# Shaping a nanobody against ribosomal protein S8

The starting design is a nanobody that lies against ribosomal protein S8 from Candidatus Nanohaloarchaea, using both its framework and its CDR loops. All structures and binding effects here are computed, not measured in a laboratory. Residues are numbered sequentially along each chain, not by an antibody scheme.

Target sequence: MTNDTTASALNAIDNALKAGKQEAHLSPTSTTVRDTLLKLQEHTYIKVFEEVEDGRGDQFRVHLEDASINRIKPVKPNFFVGSDEYQKWEKRHLPARGFGDLIVTTPQGIMTHEEAREQNLGGRLLGYVY

Starting binder: EVQLVESGGGLVQAGGSLRLSCAASGFDFSKYAYYWYRQAPGKEREWVAAILKGGGTKYADSVKGRFTISRDNSKNTVYLQMNSLKPEDTAVYYCNVYLYTGGGDVAAYWGQGTQVTVSS

The binder's framework holds a target loop running from P95 to F99. Binder Y37 and W47 lie against it, E44 and E46 form salt bridges with target R97, and R45 and W47 hydrogen-bond to the loop's backbone. Nearby, CDR1 and CDR3 meet target N70, while CDR3 also reaches the positively charged K18 and R71. CDR2 touches target H43, T44 and S68. Each step mutates the current lead and is compared with it.

## Y35S

Is predicted binding better after Y35S? No, it is far worse. Binder Y35, in CDR1, hydrogen-bonds to target N70 and rests against target F99. With serine, no reliable pose emerges. Serine keeps a hydroxyl, but probably lacks the reach and ring surface to serve both partners.

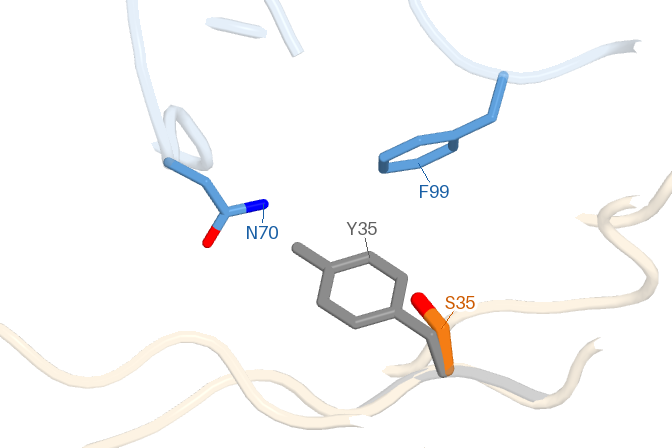
Y35S laid onto the earlier pose near target N70 and F99, with the old side chain gray, the new one orange and target residues blue. Here and below, any dashes link polar atoms that lie close in one sampled model; the text goes by what most predictions agree on, which may be fewer bonds.

## Y35D+L52M

What does Y35D+L52M do to modelled binding? It weakens it sharply, leaving the pose uncertain. Aspartate puts a charge where a ring met target F99, and methionine replaces the CDR2 leucine against target S68. Losing the tyrosine may be enough, though the effects cannot be separated.

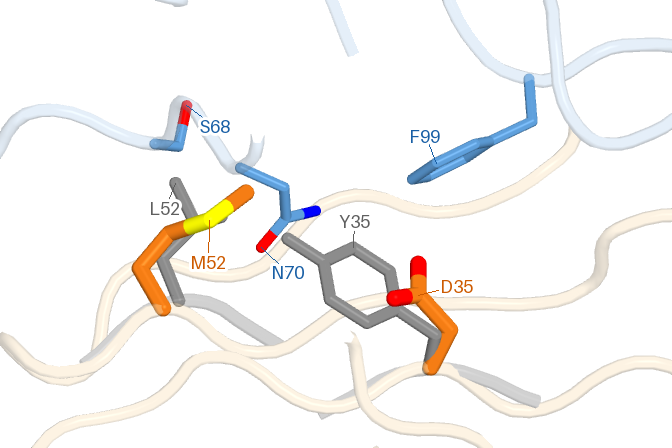
Y35D+L52M with target S68, N70 and F99.

## A107V

Suppose we put A107V into the binder: gain, loss or no real change? A predicted gain, and this becomes the current lead. Neither alanine nor valine at this CDR3 position touches the target consistently, and binder E46 loses its packing against target R97. The contacts do not explain the gain; perhaps branched valine steadies the loop.

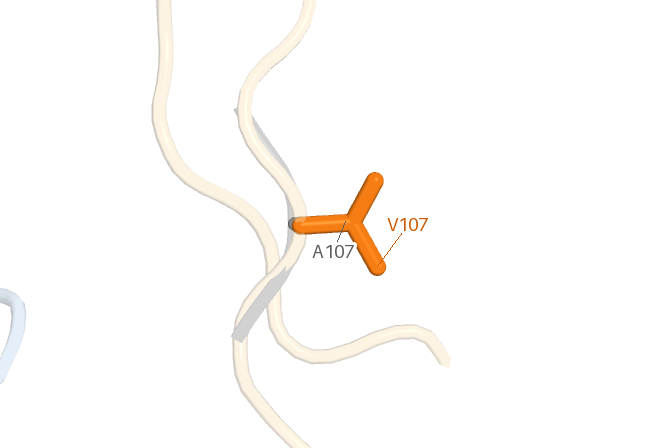
A107V, with no target residue close enough to draw.

## Y98F+G104S

Does Y98F+G104S raise predicted binding? It does, and both CDR3 mutations join the current lead. Binder Y98 sits against target N70, F99 and Y130; phenylalanine keeps these neighbors and adds P95. Binder G104 only grazes target K18 in the preceding lead, whereas S104 hydrogen-bonds to it through the backbone. A less polar ring may suit this largely nonpolar patch, but either mutation could be responsible.

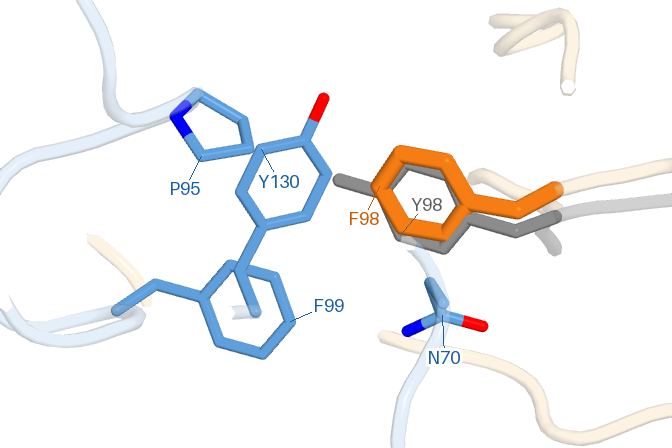
Y98F with target N70, P95, F99 and Y130.

## V106R

Does V106R hurt or help in the model? It hurts badly. Binder V106, in CDR3, leans on target R71. Arginine instead lies against target N70 and hydrogen-bonds to it and to the I69 backbone, while binder K53 gains a bond to the target E65 backbone. However, binder F98 loses target P95, and binder Y100 loses a bond to the N70 backbone. Arginine may be competing with Y100 for this spot.

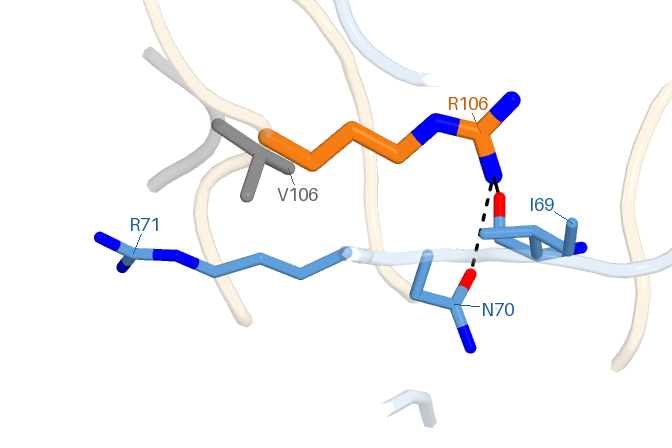
V106R with target I69, N70 and R71.

## Y35L+G103E+D105T

What affinity change is expected for Y35L+G103E+D105T? A large decrease, with no dependable pose. Leucine cannot make binder Y35's hydrogen bond to target N70, and threonine lacks the charge that pairs binder D105, in CDR3, with target R71 and K73. Glutamate replaces a glycine that just brushes target K18. Any of these could contribute.

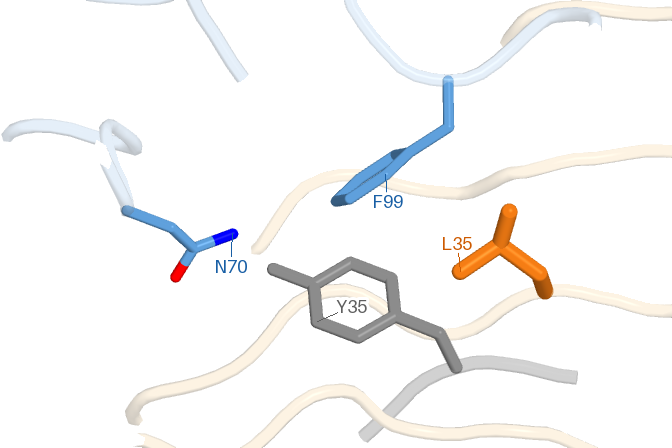
Y35L with target N70 and F99.

## L52I+K58R+Y100G

Is the binder predicted to do better after L52I+K58R+Y100G? No, much worse, and its placement becomes unclear. The CDR2 mutations are conservative, altering a light touch on target S68 and a hydrogen bond to target T44. Glycine removes the CDR3 ring against target K18 and may loosen the loop, but it cannot be singled out.

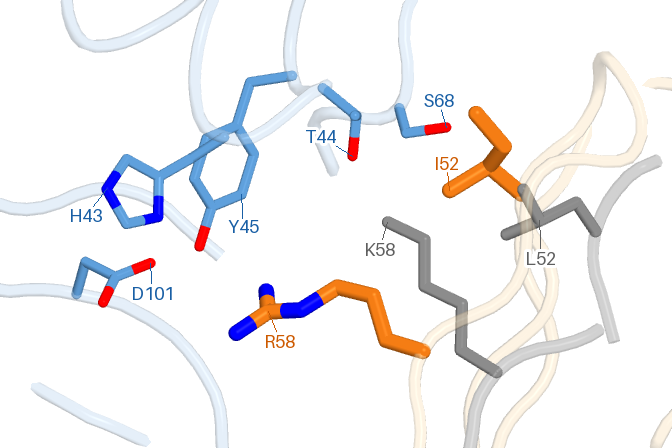
L52I+K58R with target H43, T44, Y45, S68 and D101.

## F98V+Y100R

What follows from F98V+Y100R? Computed binding becomes far weaker, and no pose is convincing. Valine is probably too small to span target N70, P95, F99 and Y130 as binder F98 does. Arginine also brings positive charge toward target K18, a second possible cost.

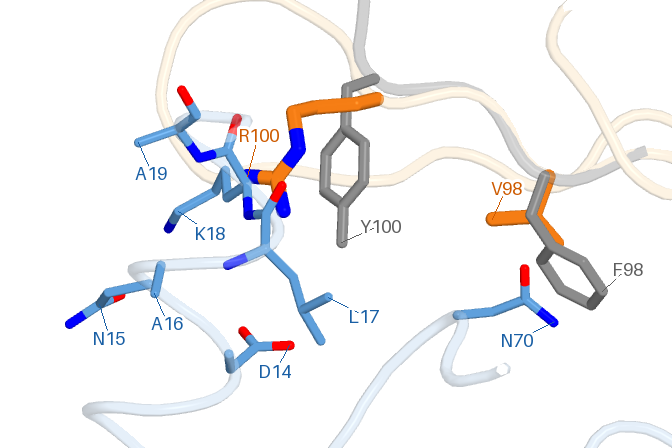
F98V+Y100R laid onto the earlier pose near target D14, L17, K18 and N70.

## Y100D

Say we introduce Y100D: gain, loss or neither? A large predicted loss. Binder Y100 lies along target K18 and hydrogen-bonds to the target N70 backbone. Aspartate might seem a natural partner for lysine, yet it makes no lasting contact. In this lead, apparently nothing makes up for the missing tyrosine.

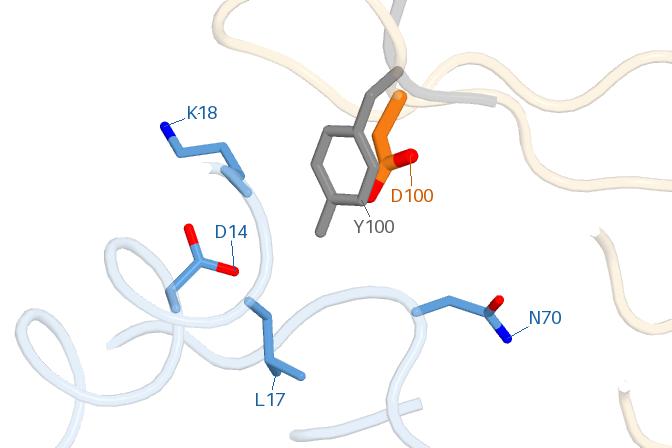
Y100D with target D14, L17, K18 and N70.

## Y35L+F98Y+Y100M

Does Y35L+F98Y+Y100M raise modelled binding? It lowers it greatly, and the complex has no trustworthy pose. All these binder positions border target N70. Leucine and methionine cannot replace the tyrosines' side-chain hydrogen bonding, which is a likelier problem than restoring the starting residue at 98.

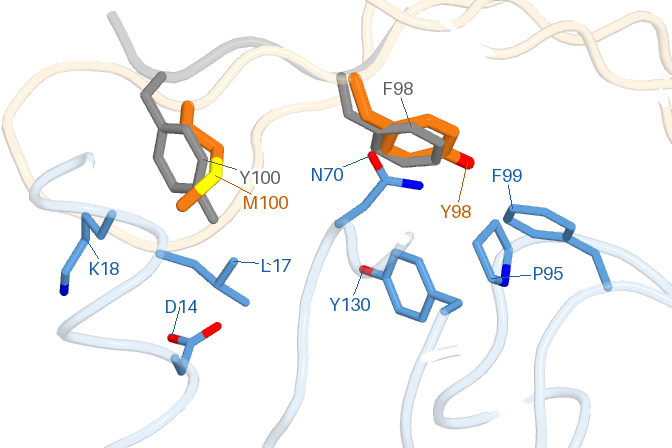
F98Y+Y100M laid onto the earlier pose near target K18, N70, F99 and Y130.

## L52Y+F98Y+D105K

Is L52Y+F98Y+D105K predicted to help or hurt? It hurts severely, with the pose left unresolved. The binder gains bulk near target S68 and a hydroxyl on the ring near target F99. Lysine reverses the charge facing target R71 and K73, making repulsion a plausible but unisolated cause.

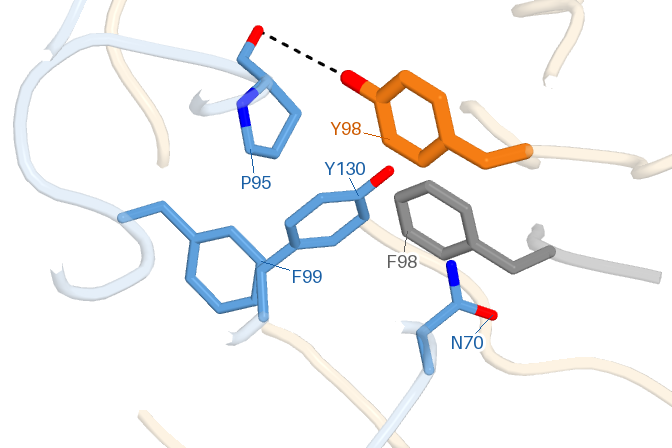
F98Y with target N70, P95, F99 and Y130.

## L52W+F98Y+V106I

How is affinity expected to change with L52W+F98Y+V106I? It falls steeply, and the binder finds no clear position. Tryptophan may crowd target S68, while isoleucine enlarges the side chain against target R71. F98Y recurs in poor variants, but always in company, so its share is unknown.

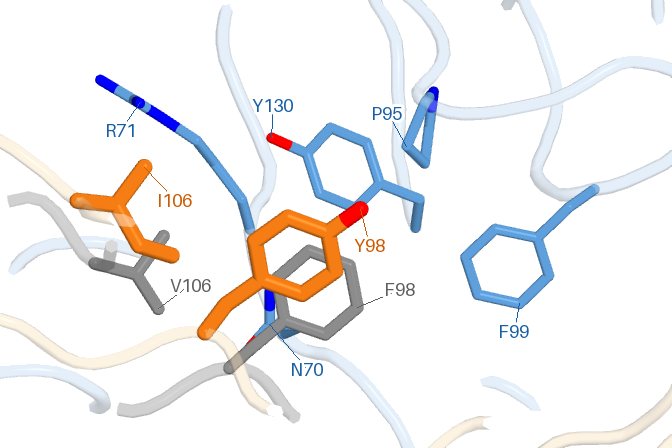
F98Y+V106I with target N70, R71, P95, F99 and Y130.

## Y35L+V106H

Is computed binding better after Y35L+V106H? No, far worse, again without a credible pose. Histidine changes the side chain against target R71, and leucine removes the hydrogen bond to target N70. Every variant lacking binder Y35 has fared this way, so histidine need not be to blame.

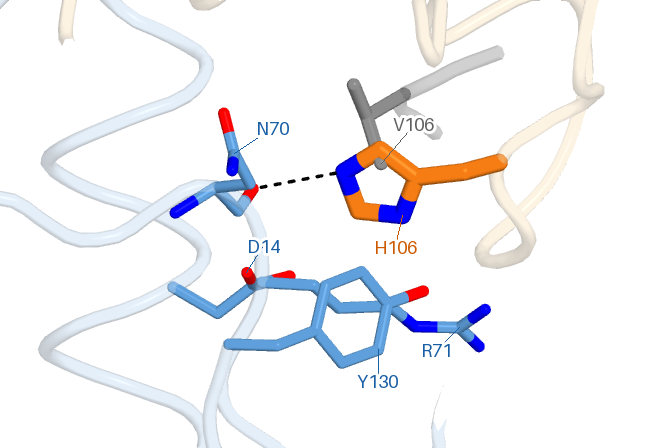
V106H with target D14, N70, R71 and Y130.

## F98M

What consequence does F98M have? Predicted binding becomes much weaker, with no well-defined pose. Methionine is hydrophobic, but flexible and not flat. This single mutation suggests that the patch around target F99 and Y130 needs an aromatic ring, and that a merely greasy side chain is not enough.

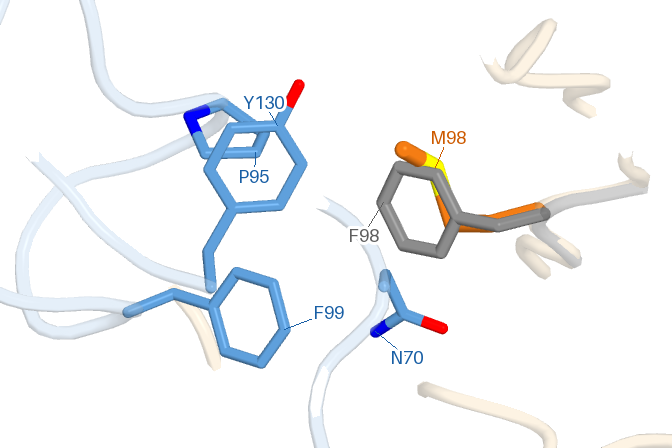
F98M laid onto the earlier pose near target N70, P95, F99 and Y130.

## S104D+D105S

If we build in S104D+D105S, do we gain or lose? We lose heavily in the prediction. Binder D104 keeps the backbone bond to target K18 but forms no salt bridge. Binder S105 only skims target K18 and R71, giving up the bridges to R71 and K73. Moving the acid away from target D14 does not compensate, so its exact position appears to matter.

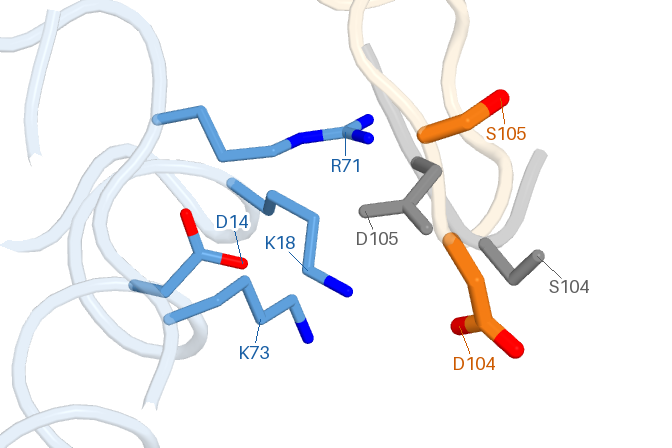
S104D+D105S with target D14, K18, R71 and K73.

## Y100D+S104K+V106R

Does Y100D+S104K+V106R raise predicted binding? It does, and the variant becomes the current lead. Binder D100 gives up the tyrosine's contacts with target K18 and N70, and K104 trades serine's backbone bond for a faint touch on target K18. Binder R106 leaves target R71 to lie against N70 and hydrogen-bond to it. Binder D105 now packs against R71, while F98 loses target P95.

Y100D and V106R are each very damaging alone. Perhaps removing the tyrosine makes room for arginine, which in turn restores a bond to target N70. The two are never tested together without S104K, so the credit belongs to the whole combination.

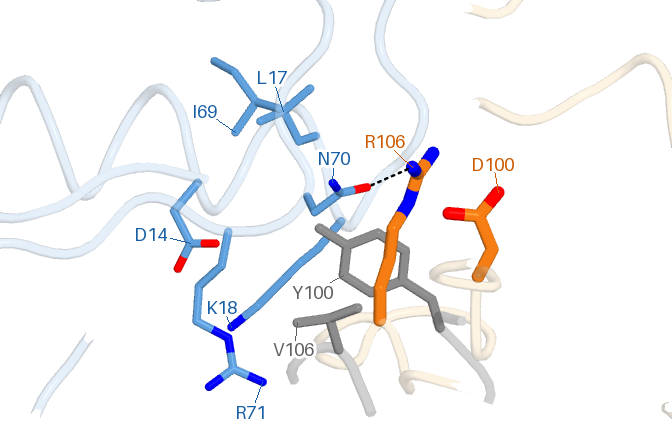
Y100D+V106R with target D14, L17, K18, I69, N70 and R71.

## The resulting design

The best design overall carries Y98F+Y100D+G104K+V106R+A107V. It is predicted to bind far better than the start, with a confidently modelled interface.

Final binder: EVQLVESGGGLVQAGGSLRLSCAASGFDFSKYAYYWYRQAPGKEREWVAAILKGGGTKYADSVKGRFTISRDNSKNTVYLQMNSLKPEDTAVYYCNVFLDTGGKDRVAYWGQGTQVTVSS

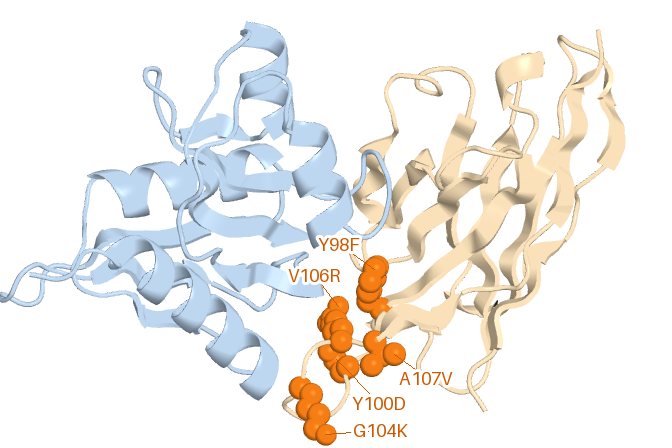
The whole final complex, with the target pale blue, the binder pale orange and side chains that differ from the start as orange spheres.

## What this target wants

The predictions favor aromatic rings around target N70 and F99: tyrosine at binder 35 to pack and hydrogen-bond, and phenylalanine at binder 98, which also reaches target Y130. They favor aspartate at binder 105, where it finally pairs with target K18, R71 and K73 despite the nearby D14. Valine at binder 107 helps without direct contact.

Binder Y37 and E44 through W47 hold the target loop around R97 with aromatic packing, backbone bonds and a salt bridge, though none is tested by mutation. Binder L52 and K58 keep their contacts with target S68, H43 and T44, and are never changed alone.

The predictions argue against non-aromatic residues at binder 35 or 98, and against removing or shifting the negative charge at 105. They also treat binder 100, 104 and 106 as a set: D100, K104 and R106 are favored together, while D100 or R106 alone is best avoided.